# Side-chain changes in a minibinder against tRNA-guanine(15) transglycosylase

The target is tRNA-guanine(15) transglycosylase, modelled with this sequence: MNSDIRKARTIANYQFGSGAGHALFPDDATIRLSTSGRIRQILRNEERIATLRADDNQFTLGKIGALRLHAFLPHPEMRVTVNSDSAPFVLQGKTAFARHVVGVDPRIRSGDEVLVVDCEDNLLATGEACLSASELLSFDRGMGVDVRVGLYAASSSSSLGATPSDLISSSSSLNA

The starting minibinder has this sequence: GPLTERQRKDLFAKEHNKVAQKVVDLMYELVKRAERGEVSPAEHERQYSGYEAILDFLRELKN

A model of the two together, with the target as the first chain:
């Protein structure tokens, strides 16, 4: 008897390496399925760990999934390392340009989901490699990693349901 | 003529990813059959474990 968690773990092991599926997807994870019964998203405590793309069965990582995988995989696995000048921008979710890359897991291929780190291996972001490992180290222009999630990107918790009256502020400011 | 080692590895990895995609599709088909009662739990486990072993092997060959 297979669970959806077992299948998600199997796919992740192929994509990220032996043991990655267990590291990413704990037993209490929640699986959301498409209408056709295919895995779509895996969550824990309502936080997205990963999304499975229908067209190629590759996971894209949420913030929590990136943190879990970063803790599990030893450096340099899956890592794209950027210089200190670009690290703050990548942390906010900006593109990691090829000219800022100073280190790369040599097994990375174009299209891979990757972890973007600083020179101390602190996790900054996750996204899709636009270039192979050798191209990331040699190109002096263009996108290196299409960053999807920066670790310091603002959380989307602004669903207060504001009405027009909520947006109209009176001039009753109390100047400090 | 022969490919460079890098070119050979890149082409090899692309072909392995294509096979892996088909194995994942077979895993989904197996689950659907099991949900419809068309496959016993023992047969489901046997086939699923086989797909897992194939994916493990493909990853080793790709790397």
């Amino acid at each position: 008897m297979n669970s959806d968690i077992r299948k998600a773990r199997t796919i992740a092991n192929y994509q990220f390496g032996s043991g990655a599926g267990h590291a990413l997807f704990p037993d209490d994870a929640t699986i959301r399925l498409s209408t056709s019964g295919r895995i779509r998203q895996i969550l824990r405590n309502e936080e997205r760990i990963a999304t499975l793309r229908a067209d190629d069965n590759q996971f894209t990582l949420g913030k929590i999934g990136a943190l879990r995988l970063h803790a599990f995989l030893p450096h340099p696995e899956m890592r794209v390392t950027v210089n200190s000048d670009s690290a703050p921008f990548v942390l906010q979710g900006k593109t990691a340009f090829a000219r800022h890359v100073v280190g790369v897991d040599p097994r990375i291929r174009s299209g891979d989901e990757v972890l973007v780190v600083d020179c101390e291996d602190n996790l900054l972001a996750t996204g899709e490699a636009c270039l192979s490992a050798s191209e990331l180290l040699s190109f002096d222009r263009g996108m290196g990693v299409d960053v999807r999630v920066g670790l310091y990107a603002a959380s989307s918790s602004s669903s207060l349901g504001a009405t027009p009256s909520d947006l109209i502020s009176s001039s009753s400011s109390l100047n400090a | 003529g022969p490919l460079t080692e890098r070119q050979r590895k890149d082409l090899f990895a692309k072909e392995h990813n294509k096979v892996a995609q088909k194995v994942v599709d077979l895993m989904y088909e197996l689950v659907k059959r099991a949900e419809r009662g068309e496959v016993s739990p023992a047969e489901h486990e046997r086939q699923y474990s086989g797909y897992e072993a194939i994916l493990d092997f493909l990853r080793e060959l790709k790397n």

All structures and outcomes here are computed, with each variant judged by a score for its predicted interface and not by experiment.

## The two binder helices around target Arg6, Lys7 and Tyr14

The first variant combines Q21W with E45N and is a poorer predicted binder than the starting design. On helix 1, binder Gln21 hydrogen bonds to target Asn57, whereas tryptophan lies against target Ile11, Asp56 and Asn57 and bonds to the Asp56 backbone. On helix 2, Asn45 gives up the salt bridge from Glu45 to target Arg6. The binder shifts, and its Asp25 exchanges target Arg38 for Lys7 as a partner. The bulky indole may force this movement, but the two changes cannot be separated.

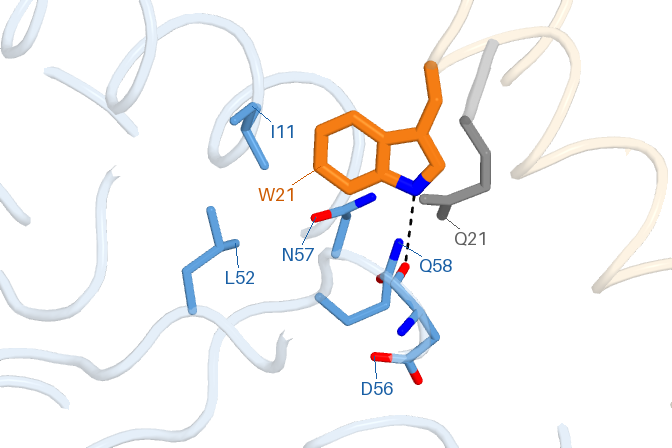
Q21W beside target Ile11, Asp56 and Asn57, with the old side chain in gray, the new one in orange and target residues in blue. These views use one predicted model apiece and draw its polar contacts as dashes; the discussion ignores those that don't recur across predictions.

Y28I is predicted to be strongly deleterious. Binder Tyr28 rests against target Lys7 and Arg38 and hydrogen bonds to the backbone of Ile39. Isoleucine has neither the ring's reach nor its hydroxyl, which probably explains the loss, although the variant cannot be placed reliably enough to assign new contacts.

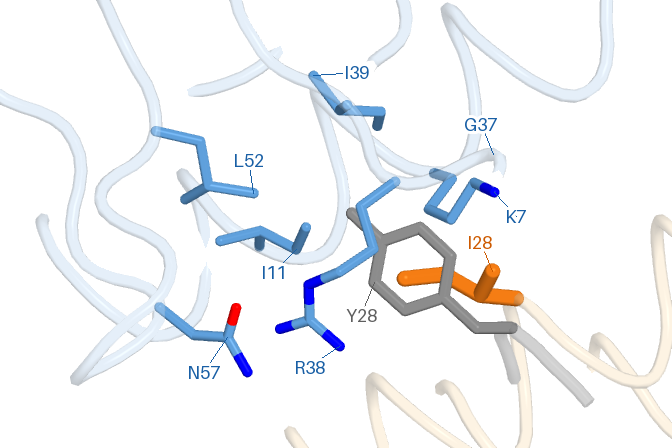
Y28I among target Lys7, Arg38 and Ile39.

R59E is inferior by the score. Binder Arg59 hydrogen bonds to the backbone of target Tyr14 and Gln15 and touches Tyr14, Phe16 and Gly17. Glutamate still touches Tyr14 and Gly17 but makes neither bond. A target helix ends here, and its exposed carbonyl oxygens would plausibly disfavor a nearby negative charge.

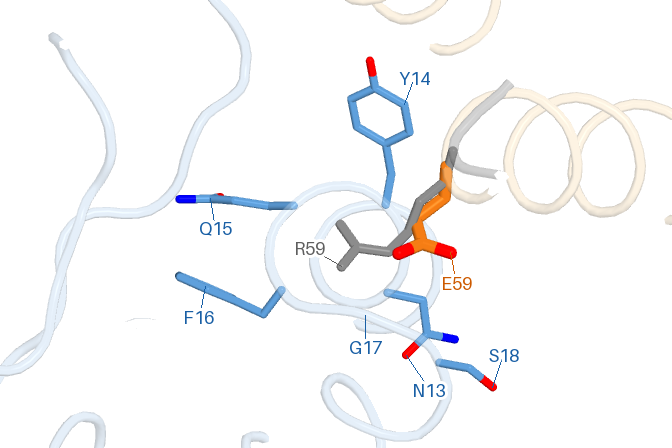
R59E next to target Tyr14, Gln15, Phe16 and Gly17.

Pairing N17T with K62R gives a much poorer predicted binder. Binder Asn17 hydrogen bonds to target Tyr14 through both side chain and backbone, while threonine only grazes it. Binder Arg62, replacing a lysine with little contact, forms a salt bridge with target Asp112 but also approaches the like-charged Arg109. Either change could contribute to the decline.

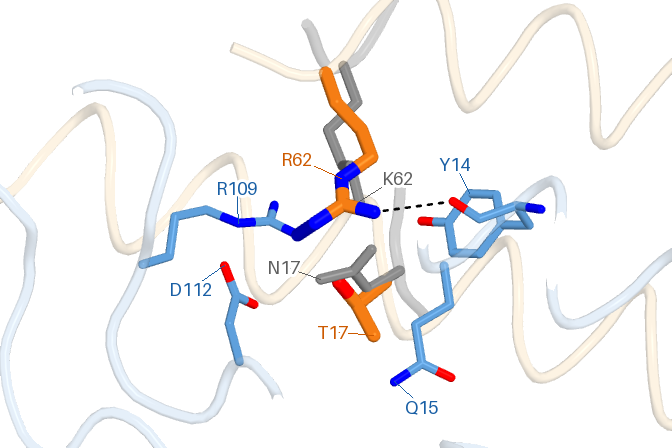
K62R and N17T with target Tyr14, Gln15, Arg109 and Asp112.

The variant carrying V24L and E52D is far inferior by the score. In the starting design, binder Val24 sits against target Ile11, and binder Glu52 links target Arg6 and Thr10 through a salt bridge and a hydrogen bond. Leucine may crowd the first site and the shorter aspartate may fall short at the second, but with no dependable pose for the variant, both ideas remain conjecture.

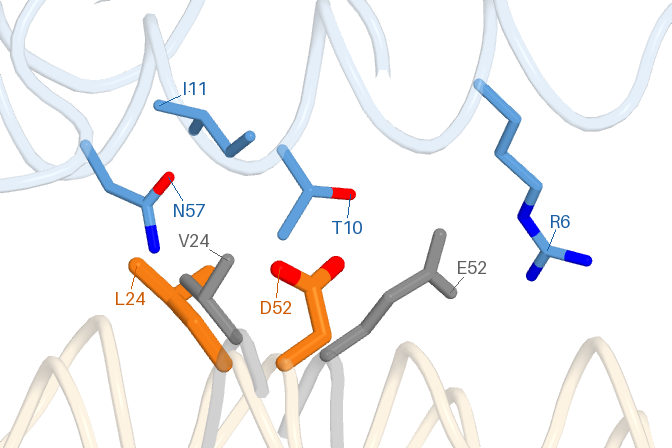
V24L and E52D near target Arg6, Thr10, Ile11 and Asn57.

Y48W is predicted to be deleterious. Both rings lie along target Arg6 and Lys7, but only the binder's original tyrosine hydrogen bonds to the Lys7 backbone. The site thus appears to reward a well-placed hydroxyl more than additional aromatic surface.

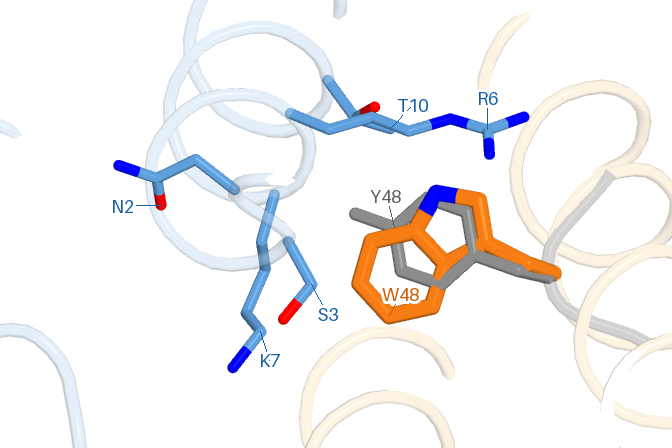
Y48W alongside target Arg6, Lys7 and Thr10.

N17L, made alone, yields a much poorer predicted binder. Leucine is close to asparagine in size, but its side chain cannot hydrogen bond, and it makes only glancing contact with target Tyr14, Asp56 and Gln58. Together with the threonine variant, this suggests that binder position 17 needs a polar group that can reach target Tyr14.

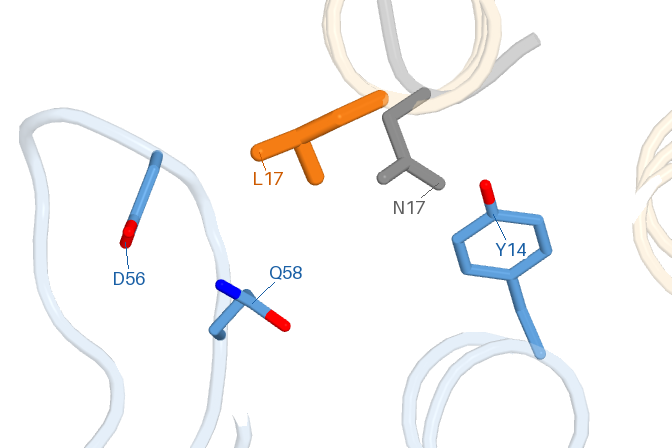
N17L near target Tyr14, Asp56 and Gln58.

S49A with L58F is inferior by the score, so the starting design remains the running best. Alanine removes the hydrogen bond from binder Ser49 to target Arg6, while binder Phe58 only brushes target Tyr14, as the leucine does. The lost bond is the more visible cost, though neither change is tested alone.

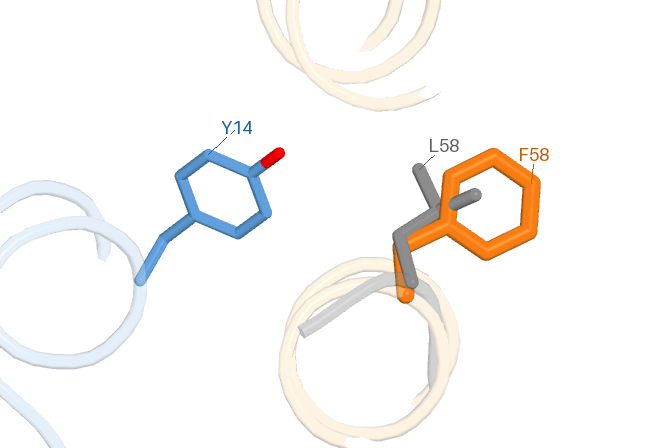
L58F beside target Tyr14.

## Helix 1 and the target surface from Arg109 to Arg38

R6D is predicted to be strongly beneficial, and this variant becomes the running best. The binder's Arg6, near the start of helix 1, has no persistent contact with the target. Aspartate there forms a salt bridge with target Arg109 and a hydrogen bond with target Ser134. Binder Lys9 also settles against Arg109, and binder Gln21 bonds to the backbone of target Asp55. Reversing the charge probably turns repulsion from Arg109 into attraction, bringing more of the helix into the interface.

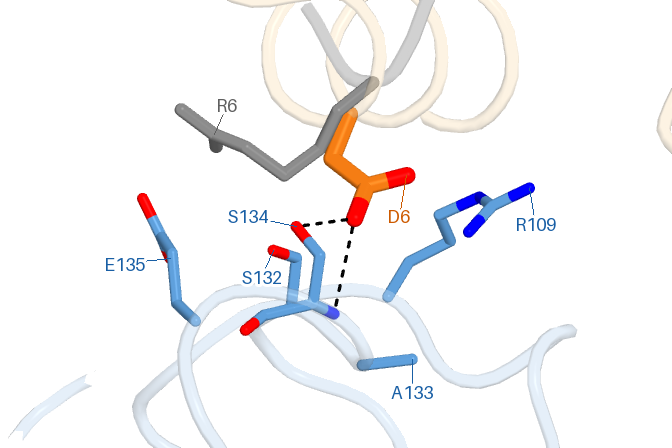
R6D near target Arg109, Ser132, Ser134 and Glu135, with the old binder laid onto the new pose.

Added to that design, Q21S is superior by the score and is carried forward. Binder Gln21 touches target Asp56 and bonds to the Asp55 backbone. Serine bonds instead to the Asp56 backbone and engages target Asn57 through both its hydroxyl and its own backbone. Binder Asp25 gains a bond to Asn57 too, and binder Lys14 gains one to the backbone of target Ser110. A small polar residue seems to let the helix fit more closely against this turn of the target.

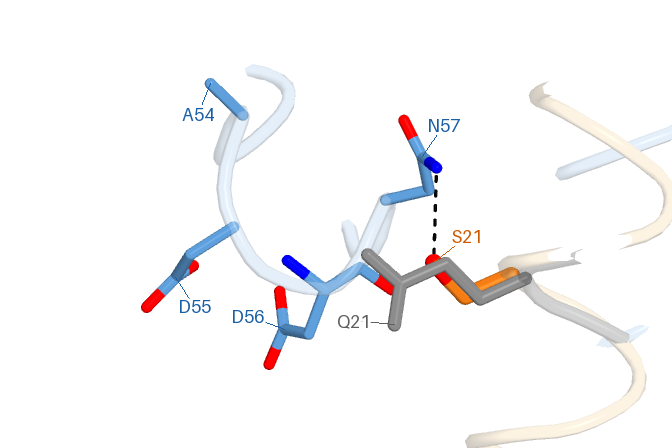
Q21S against target Asp55, Asp56 and Asn57.

Y28Q together with E45L makes a poorer predicted binder than the running best. Binder Gln28 preserves the tyrosine's contacts with target Lys7, Arg38 and Ile39 and even adds a hydrogen bond to Lys7, while binder Leu45 forfeits the salt bridge to target Arg6. The cost may lie in that lost pairing or in exchanging a rigid ring for a flexible chain, since touching the same residues does not ensure equally good packing.

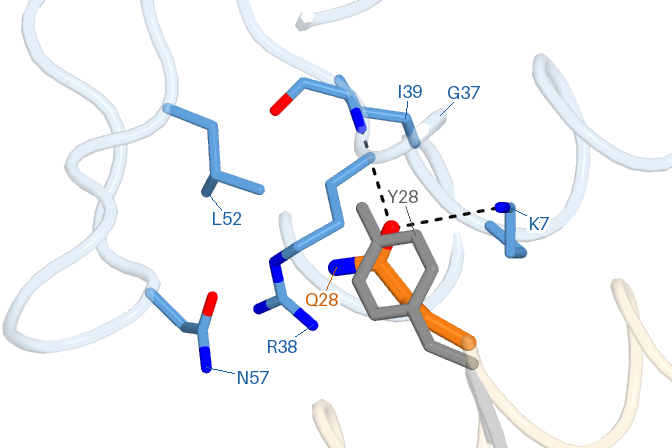
Y28Q among target Lys7, Arg38 and Ile39.

D6E is predicted to be neutral, and the binder keeps Asp6. Glutamate maintains the salt bridge to target Arg109 and the hydrogen bond to Ser134, and it also reaches target Ser132. The negative charge appears to matter more here than the length of the chain carrying it.

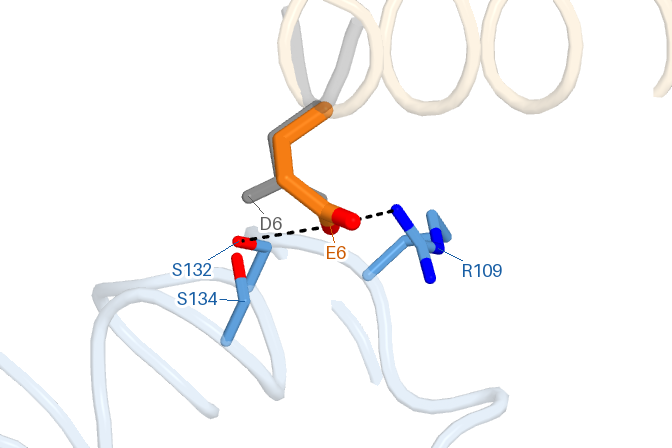
D6E with target Arg109, Ser132 and Ser134.

The combination of H16V and M27I is predicted to be beneficial, and both changes enter the running best. Binder Val16 loses the backbone hydrogen bond that histidine makes to target Tyr14, while at binder position 27 the packing moves from target Thr10 to Lys7. Binder Tyr48 gains bonds to target Thr10 and the Arg6 backbone, although binder Asn17 loses its backbone bond to Tyr14 and binder Ser21 lets go of Asp56. Better seating of Tyr48 may outweigh these losses, but neither change can be credited individually.

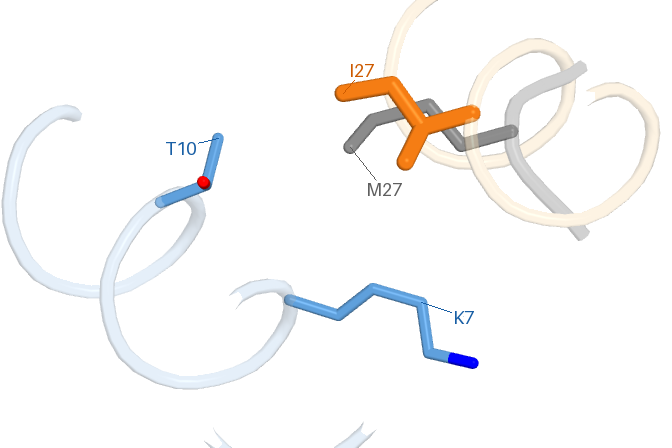
M27I beside target Lys7 and Thr10.

D10Y with E45D is about equal by the score and is not retained. Binder Asp10 forms a salt bridge with target Arg109 and hydrogen bonds with Ser110, but lies close to the acidic target Glu135. Tyrosine simply leans on Ser110. The salt bridges from binder Asp6 to target Arg109 and from binder position 45 to target Arg6 also disappear. Relief of the repulsion and new contacts elsewhere may compensate, but the contacts do not fully explain why so many losses are tolerated.

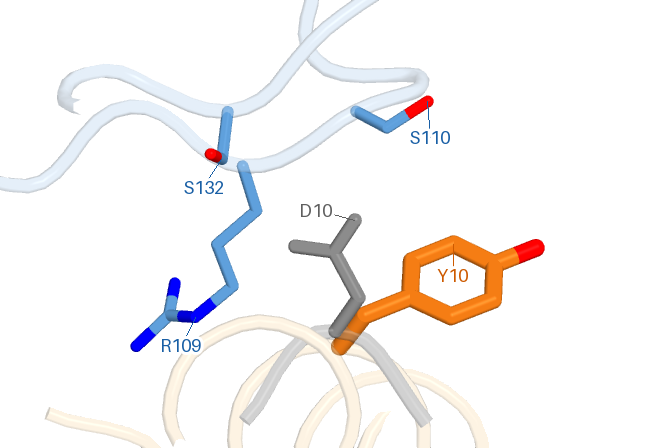
D10Y near target Arg109, Ser110 and Ser132.

## The end of helix 2 and the wider interface

R59L is predicted to be neutral, leaving the running best unchanged. Leucine keeps contact with target Tyr14 but loses the arginine's bonds to the target backbone. It also removes a positive charge near target Arg107, and binder Ser21 regains its bond to the backbone of target Asp56. The arginine's bonds therefore look dispensable, and the earlier glutamate penalty may reflect its negative charge, although that variant has a different background.

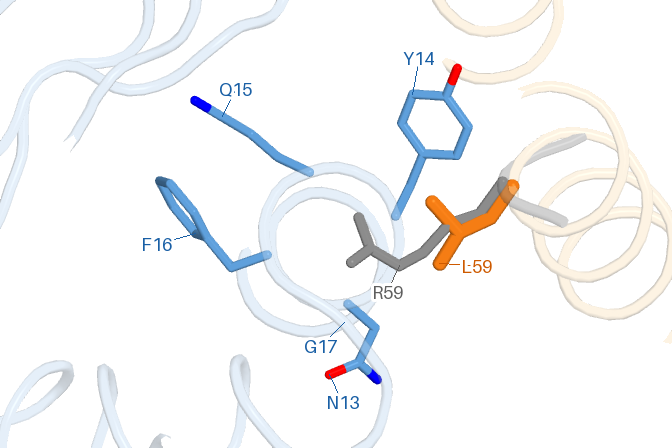
R59L next to target Tyr14, Gln15 and Gly17.

A variant with P2I and R59H is neither superior nor inferior by the score, and is set aside. Binder position 2 makes no lasting target contact as either proline or isoleucine. Binder His59 touches target Tyr14 and Gly17 and keeps the bond to the Tyr14 backbone, losing the one to Gln15. This again suggests latitude at position 59.

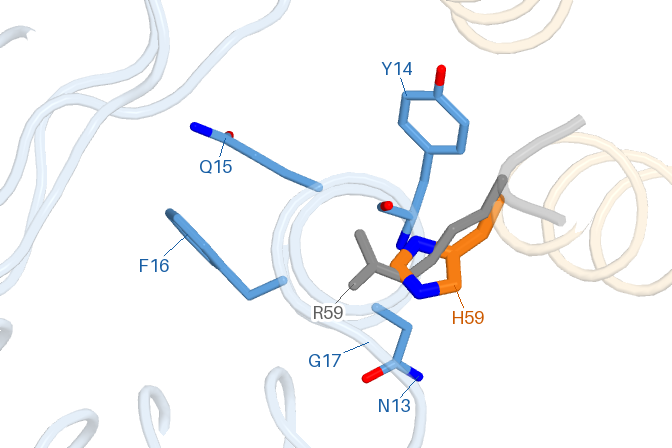
R59H alongside target Tyr14, Gln15 and Gly17.

S21Y combined with Y48I is predicted to be strongly deleterious. Binder Tyr21 lies against target Tyr14 and Asn57, trading serine's bonds for one to the Asn57 backbone. Binder Ile48 touches only target Arg6 and loses the tyrosine's hydrogen bonds to target Arg6, Lys7 and Thr10. Farther away, binder Asp10 and Lys14 lose bonds to target Ser110. Extra bulk at 21 and a missing hydroxyl at 48 each echo an earlier unfavorable variant, so both may contribute.

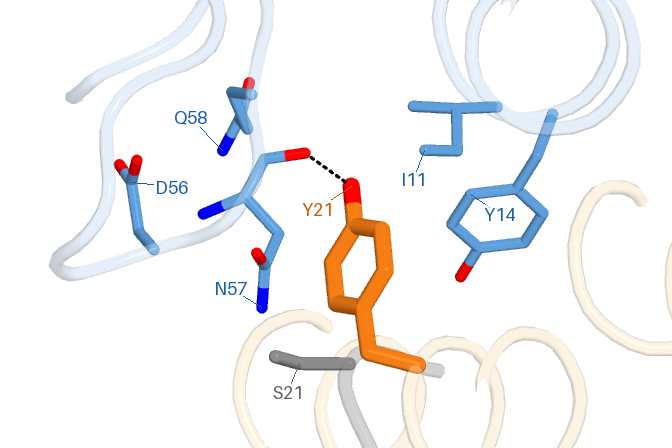
S21Y among target Ile11, Tyr14, Asp56 and Asn57.

R59A with N63D gives a comparable predicted binder, and neither change is kept. Alanine still touches target Tyr14 but makes no bonds to the target backbone, while binder Asp63 turns a simple contact with target Arg107 into a salt bridge. The effects may cancel, or both may be small, as the leucine variant suggests for position 59.

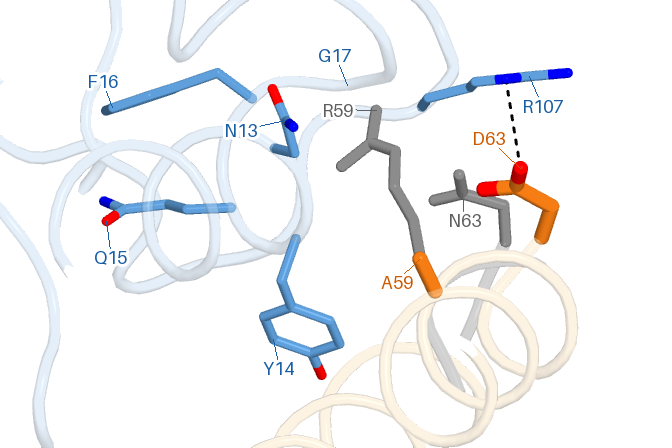
R59A and N63D with target Tyr14, Gln15, Gly17 and Arg107.

K9Y is predicted to be neutral, so the binder retains Lys9. Both side chains rest against target Arg109, and the aromatic ring apparently offers no advantage over the lysine's aliphatic stem.

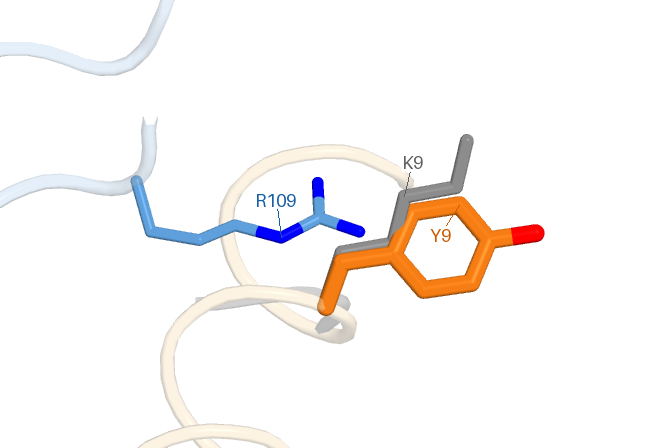
K9Y beside target Arg109.

## The interface as a whole

The best design overall carries R6D, H16V, Q21S and M27I. It is a far better predicted binder than the starting design, and its interface is modelled with confidence.

Its sequence is: GPLTEDQRKDLFAKEVNKVASKVVDLIYELVKRAERGEVSPAEHERQYSGYEAILDFLRELKN

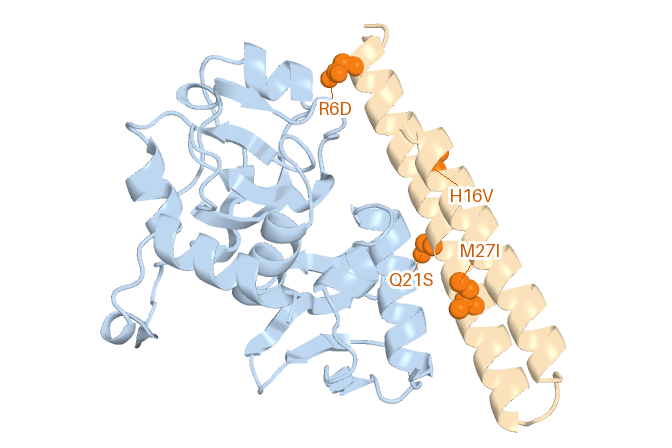
The whole final complex, with the target in pale blue, the binder in pale orange and the side chains that differ from the start as orange spheres.

The predictions favor a binder that holds the target helix running from Arg6 to Tyr14 with a mixture of packing and precisely placed hydrogen bonds. On the binder, this means tyrosine at 28 against target Lys7, Arg38 and Ile39, tyrosine at 48 against target Arg6, Lys7 and Thr10, and asparagine at 17 bonded to target Tyr14. Binder Val24 and Glu52 are best retained, and Val16 with Ile27 is preferred, though each pair is tested only jointly. Beyond that helix, the predictions favor a small polar residue such as serine at binder position 21, facing target Asn57, and either acidic residue at binder position 6, facing target Arg109.

Binder position 9 accepts lysine or tyrosine, and position 59 accepts arginine or several uncharged residues. The predictions argue against arginine at binder position 6, glutamate at 59, and the tested replacements of Asn17, Tyr28 and Tyr48. On the evidence of paired changes, large aromatic residues at position 21 are probably best avoided as well.